Q: The target is the ribonuclease P protein component from Chloroflexota: MQKNFRLTKSSDFADIRKHGKAWSNEDLTLIVKSSNLDMQPISRFGFIVSKKVGNAVVRNRCKRHMRESIKQFAIRKGYDLVFIARPSIANKNHEEIINSMHKLLYSAKLVKC

The starting design is a 79-residue minibinder: DEAERLSAELNRQIPNSDYRFAFKDENGRWYAAIARFDGDDYTTMYIYFDADEQDDEDDIEQLIEVIEDIIEFMEEDEQ

Co-folded model of the target and the binder:
């Protein structure tokens, strides 16, 4: 997953706009699309924090938190996922963030349980 | 009726001629559509919200916030 935490803006976003779907709750918005990588059954992740969450230090900590939290899920292969953190995430602890991610991943059918 | 009012307000508050917004409420579940025009064609993304977000704070200001973040993400090529 070398550069796959950094989706290229030109090609990946164009494809997301055509085939992507979004799910949103209080803390997060999740955007999902099928990967175009035929021979690479992997999933790629992007993490974005709304500027309304805080300054660059706060936002970078939030990104790191989300990257760590995503590791706890067995996510279906072959998808590109982008999480956008909404301002309320700053009021949430680690377990609440995991729950919020789980609800979106389950709604998008990216986890089995 | 309410969905039409919200759609009109979205298009008024986010005055970008490349986008159109539509809002629907089906069985207590809100979703919005962002249609981006790109020449002769357009592409649409749907945004789904949980029903337990039905409160008053799911008013138009929160929806605009989500939509603007999505648009900013999509339009910022690279910093």
């Amino acid at each position: 997953m070398q550069k796959n935490f950094r989706l290229t803006k030109s090609s990946d976003f164009a494809d997301i706009r055509k085939h992507g779907k979004a799910w949103s709750n209080e803390d997060l918005t999740l955007i999902v699309k099928s990967s175009n990588l035929d021979m690479q059954p992997i999933s790629r992740f992007g993490f974005i924090v709304s500027k309304k969450v805080g300054n660059a230090v706060v936002r970078n900590r939030c990104k790191r938190h989300m990257r760590e939290s995503i590791k706890q899920f067995a996510i279906r292969k072959g998808y590109d996922l982008v999480f956008i953190a909404r301002p309320s995430i700053a009021n949430k602890n680690h377990e609440e963030i995991i729950n919020s991610m789980h609800k979106l991943l389950y709604s998008a059918k990216l986890v089995k349980c | 009726d309410e969905a039409e009012r919200l759609s009109a307000e979205l298009n008024r508050q986010i005055p970008n001629s490349d986008y159109r917004f539509a809002f629907k409420d089906e069985n207590g579940r809100w979703y919005a559509a962002i249609a981006r025009f790109d020449g002769d064609d357009y592409t649409t993304m749907y945004i789904y919200f949980d029903a337990d977000e039905q409160d008053d704070e799911d008013d138009i200001e929160q929806l605009i916030e989500v939509i603007e973040d999505i648009i900013e993400f999509m339009e910022e090529d690279e910093q």

How does it sit on the target?

A: The model cannot place it with any confidence. All structures and binding effects here are computed, not measured. Each variant is built on the running best and compared with it, beginning with this design.

Q: What does E68Q+D77F do in the binder's second helix?

A: Computed binding stays about level, so neither mutation is kept. The variant does take up a defined position, with F77 against target S10 and F13 and Q68 grazing target K52, but these contacts bring no clear gain.

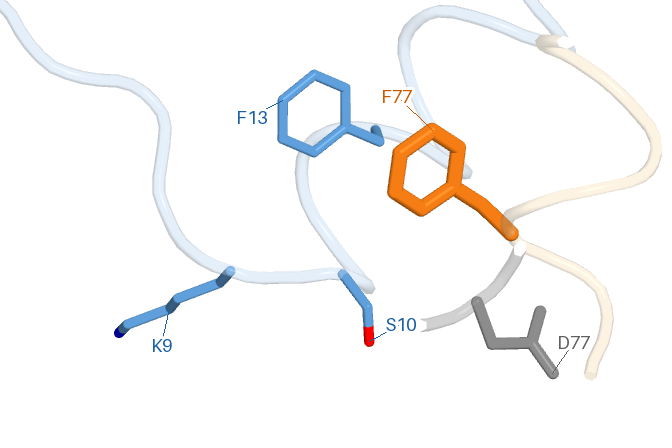
D77F near target K9, S10 and F13, with the old side chain gray, the new one orange and target residues blue. Here and below, any dashes link polar atoms that lie close in one sampled model; the text goes by what most predictions agree on, which may be fewer bonds.

Q: And T44Q+V66W?

A: The pair is predicted to be harmful and is dropped. It enlarges side chains on the binder's third strand and second helix, but neither design docks reliably, so contacts cannot explain the loss.

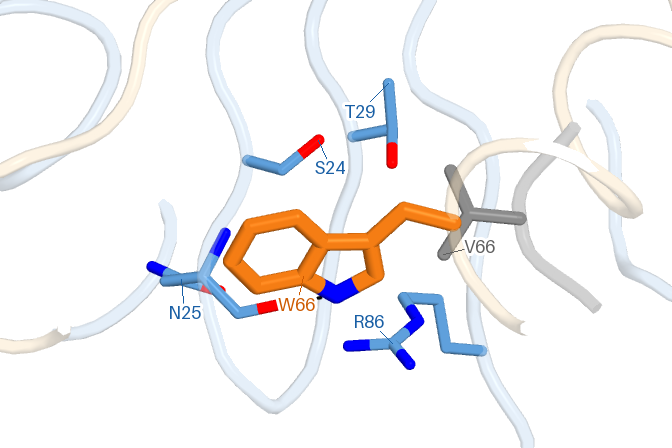
V66W with target S24, N25, T29 and R86.

Q: What about R36K+D77N?

A: Predicted binding is essentially unchanged. Swapping one positive residue for another on the second strand and removing a negative charge from the second helix leaves the placement uncertain. The starting design stays.

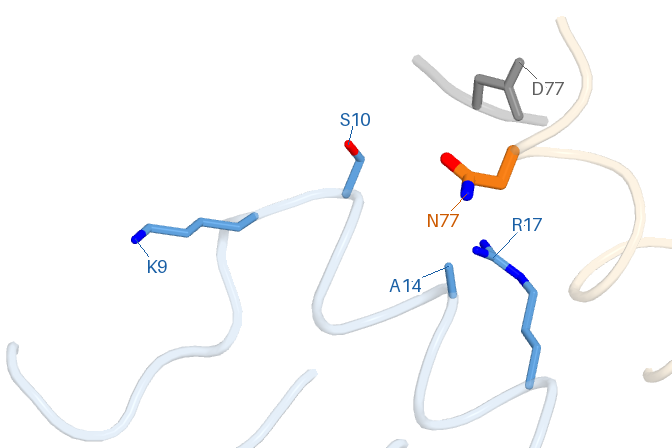
D77N with target K9, S10, A14 and R17.

Q: How does T43Y+Y48K+D69E fare?

A: It is more likely to bind, by the model, and becomes the running best. The previously unplaced binder now lays its third strand along a target strand. K48 makes backbone hydrogen bonds with target A22 and S24 and rests against W23, while Y43 lies on target K18 and H19. On the second helix, E69 forms a salt bridge with target R86, perhaps helped by glutamate's longer reach. The three mutations arrive together, so none can take sole credit.

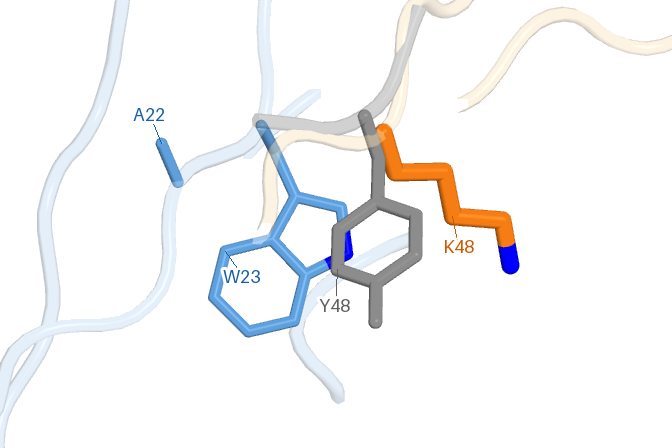
Y48K with target A22 and W23.

Q: What happens with F49Y+F73Y?

A: Computed binding goes down, and the variant is set aside. In the running best, F49 lies against target S24 and N25, and F73 contacts target R17 and a hydrophobic patch of I31, I48, V82 and I84. With a hydroxyl added to each ring, the docking becomes uncertain. Burying a polar group in that patch could be the cost.

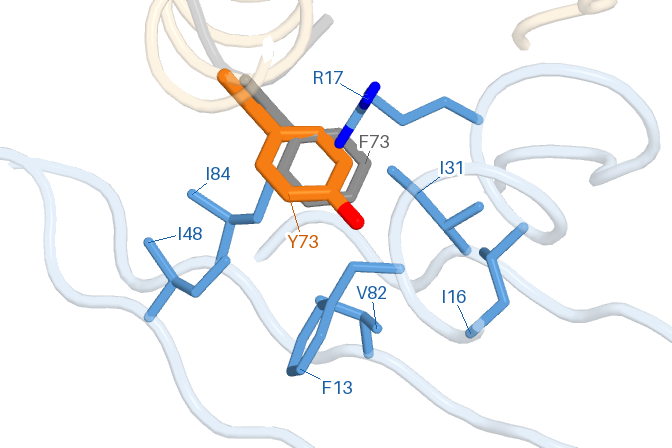
F73Y with target R17, I31, I48, V82 and I84.

Q: And M45F+V66A+F73W?

A: The model finds this far less likely to bind, with no dependable placement, so it is not kept. All three positions carry contacts: M45 with target R17, G20, A22 and I31, V66 with target S24 and R86, and F73 with the hydrophobic patch. Enlarging two side chains while shrinking another may spoil the fit.

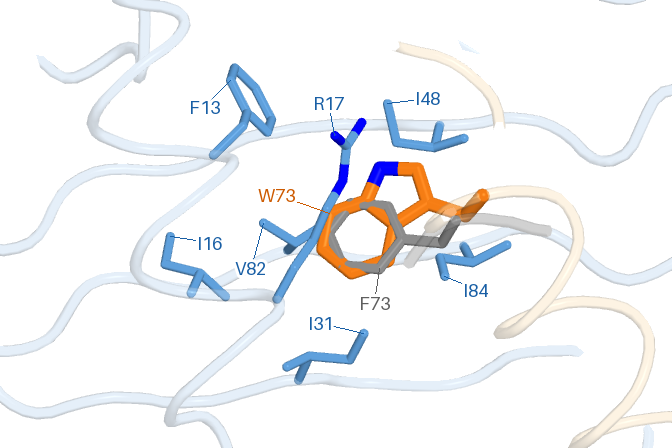
F73W with target R17, I31, I48, V82 and I84.

Q: What does M45Y+Y46T+I47L do along the third strand?

A: It is predicted to be harmless but no improvement, so the running best stands. Y45 keeps most of methionine's contacts and hydrogen bonds to the backbone of target I16. T46 retains backbone pairing with target A22 and adds G20, and L47 reaches target W23 as well as A22. Binder T44 gains hydrogen bonds too, but D50 loses target S107 and I70 loses target T29. The gains and losses may cancel.

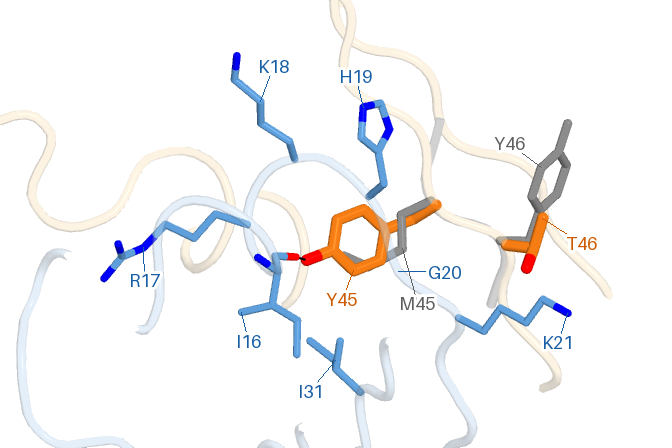
M45Y+Y46T with target I16 through K21 and I31.

Q: How about E65R+V66H?

A: Computed binding falls sharply, and both mutations are discarded. Binder E65 forms a salt bridge with target R86, and V66 sits against that same arginine. The variant has no settled position, plausibly because it confronts R86 with a positive charge and a bulkier, polar ring.

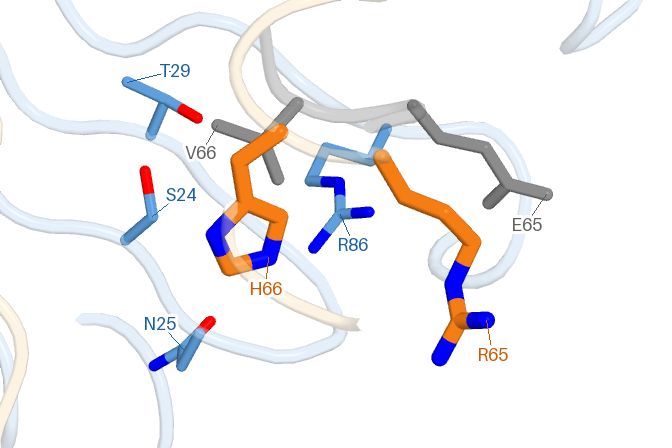
E65R+V66H with target S24, N25, T29 and R86.

Q: And D40G+E65S+V66A?

A: This is predicted to be very harmful and is rejected. Loop residue D40 has no lasting target contact to lose, but serine cannot replace the E65 salt bridge, and alanine offers less surface to target S24 and R86. Weaker support around R86 may be why the docking turns uncertain.

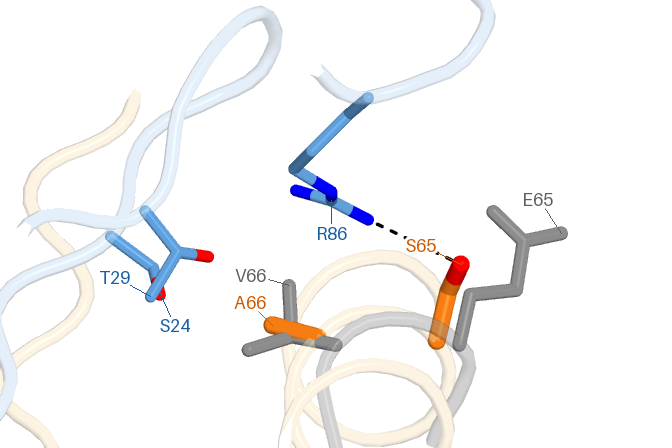
E65S+V66A with target S24, T29 and R86.

Q: What comes of E68R+M74K?

A: Binding becomes much less likely, by the model, and the running best is unchanged. E68 only brushes target K52, as M74 does target R17, so lost contacts hardly explain why the binder can no longer be placed. Repulsion might, since both mutations put positive charge near positive target residues.

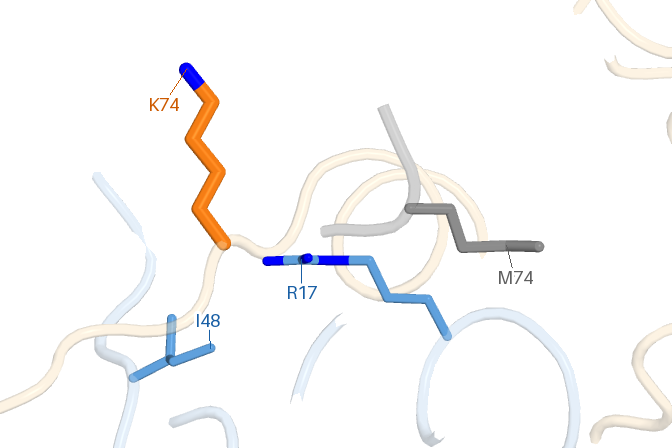
M74K with target R17 and I48, the variant overlaid on the earlier design's pose.

Q: What about Y43Q+E76D?

A: Predicted binding drops, so the pair is left behind. It removes the ring lying on target K18 and H19 and shortens the acid that pairs with target R17. Either change could account for the loss of a clear docking position.

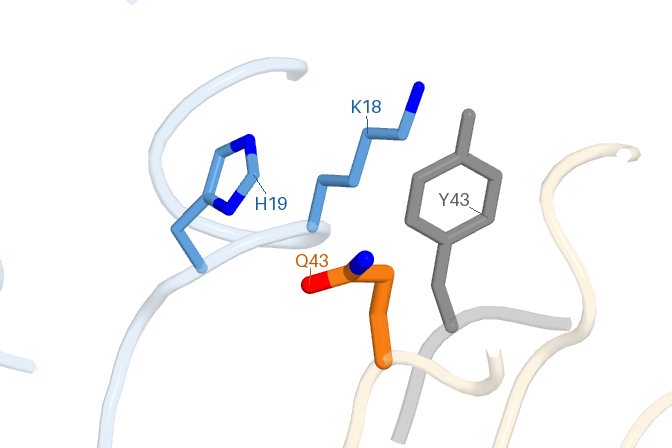
Y43Q with target K18 and H19.

Q: And E69Q+F73V?

A: Computed binding goes down steeply, and the variant, which has no reliable placement, is dropped. Glutamine lacks the charge for the salt bridge with target R86, and valine is probably too short to cover the hydrophobic patch as phenylalanine does. Their separate costs are unknown.

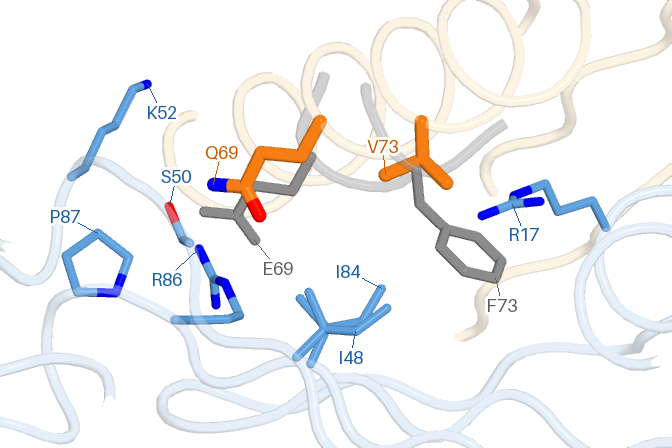
E69Q+F73V with target R17, I48, I84 and R86, the variant overlaid on the earlier design's pose.

Q: How does F49Y+F73W do?

A: It is predicted to be helpful and becomes the running best. Y49 still lies against target S24 and N25. W73 keeps the hydrophobic contacts, though the backbone hydrogen bond to target R17 goes. Elsewhere, Q62 gains a hydrogen bond to target R86, and E76 moves its salt bridge from target R17 to K51.

This variant differs from F49Y+F73Y only at position 73, so the model prefers tryptophan to tyrosine there, perhaps for its broader nonpolar face. It also suggests that the loss with M45F+V66A+F73W involves the other two mutations.

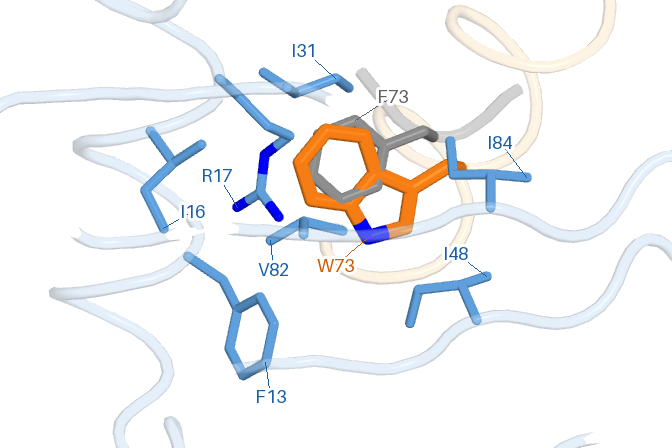
F73W with target F13, R17, I31, I48, V82 and I84.

Q: What does M45K+W73M do?

A: The model makes it far less likely to bind, and it is not carried forward. M45 and W73 both touch target R17 and I31. Putting a charge at one and a thinner, flexible chain at the other probably disrupts this shared packing, and the placement becomes doubtful.

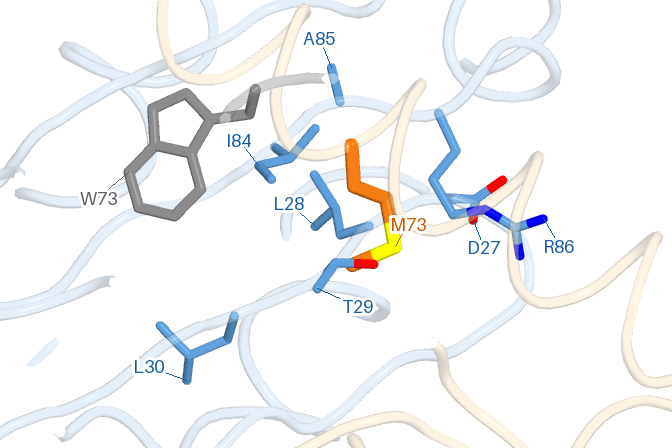
W73M with target T29, I84 and R86, the variant overlaid on the earlier design's pose.

Q: And Y46F+E69S+E72D?

A: Predicted binding suffers a large fall, so the running best stays. F46 preserves the backbone pairing with target A22, and D72 loses only a glancing contact with target K51. S69, however, gives up both the salt bridge and the packing with target R86 and merely skims I84. That is the likeliest cause, although it is not isolated.

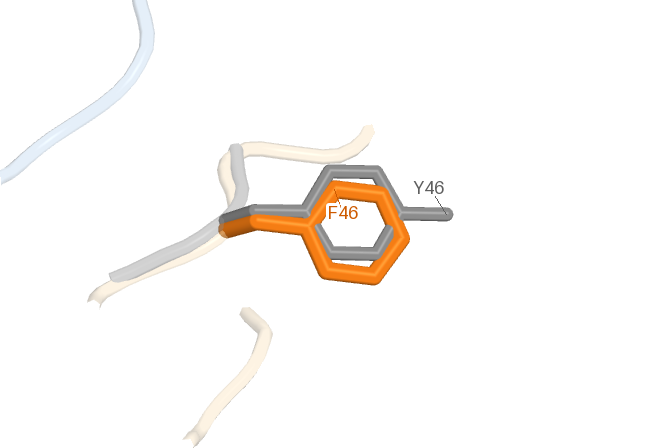
Y46F, with no target residue close enough to be drawn.

Q: What about M45K+D52S?

A: It is predicted to be strongly harmful and is discarded, with no clear docking position. Lysine brings positive charge to where methionine nestles against target R17 and I31, and serine removes a salt bridge between a binder loop and target K103. Both variants containing M45K fare badly, which casts suspicion on it, but each carries another mutation.

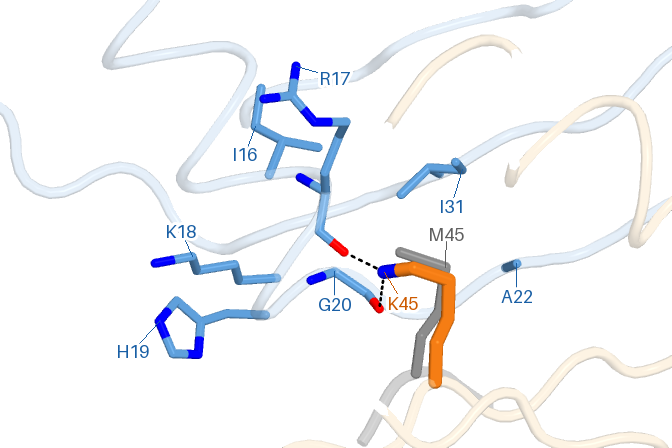
M45K with target R17, G20, A22 and I31.

Q: How does M74F+D77L fare?

A: Computed binding goes up, making this the running best. F74 keeps methionine's contact with target R17 and adds a backbone hydrogen bond to it. L77 trades a salt bridge with R17 for packing against target F13 and R17, while binder E78 takes over the charge pairing. W73 loses contact with R17, and binder R36 moves against it despite their like charges. The pair may help by adding nonpolar contact while the arginine still has an acidic partner.

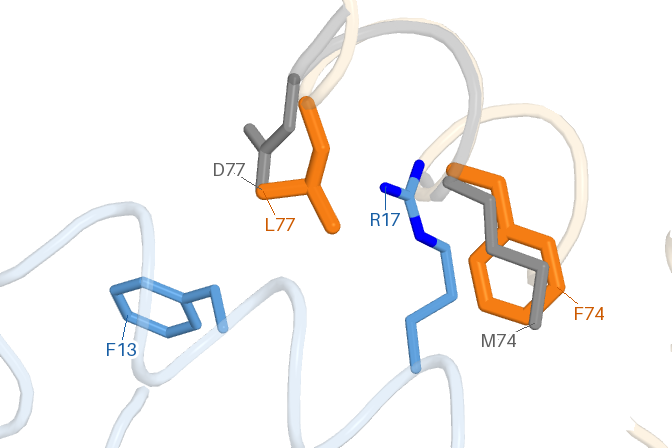
M74F+D77L with target F13 and R17.

Q: Which design is best overall?

A: The one carrying T43Y+Y48K+F49Y+D69E+F73W+M74F+D77L. By the model it is far more likely to bind than the start, and its interface is confidently predicted.

Its sequence is: DEAERLSAELNRQIPNSDYRFAFKDENGRWYAAIARFDGDDYYTMYIKYDADEQDDEDDIEQLIEVIEEIIEWFEELEQ

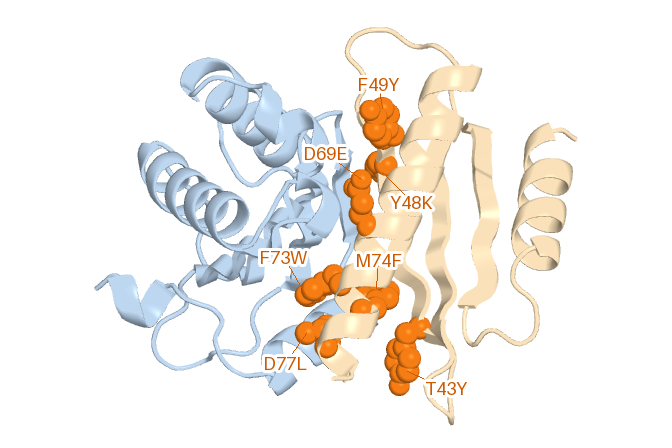
The final complex, with the target pale blue, the binder pale orange and side chains that differ from the start as orange spheres.

Q: What does this target want from a binder?

A: The predictions favor a strand and a helix working together. Binder positions 46, 48 and 50 pair through their backbones with target A22 and S24, flanked by aromatic rings at 43 and 49 and an uncharged side chain, methionine or possibly tyrosine, at 45. On the helix, they favor tryptophan at 73 over target I31, I48, V82 and I84, valine at 66, and nonpolar residues at 74 and 77 near target R17 and F13.

Around this core, acids meet the target's positive charges: binder E65 and E69 with R86, E76 with K51, E78 with R17, D38 with K18, and D52 with K103. The predictions argue against new positive charges at 45, 65, 68 or 74, against removing the acids beside target R86, and against tyrosine or smaller nonaromatic residues at 73. Because the mutations come in groups, most of these single-position preferences remain inferences.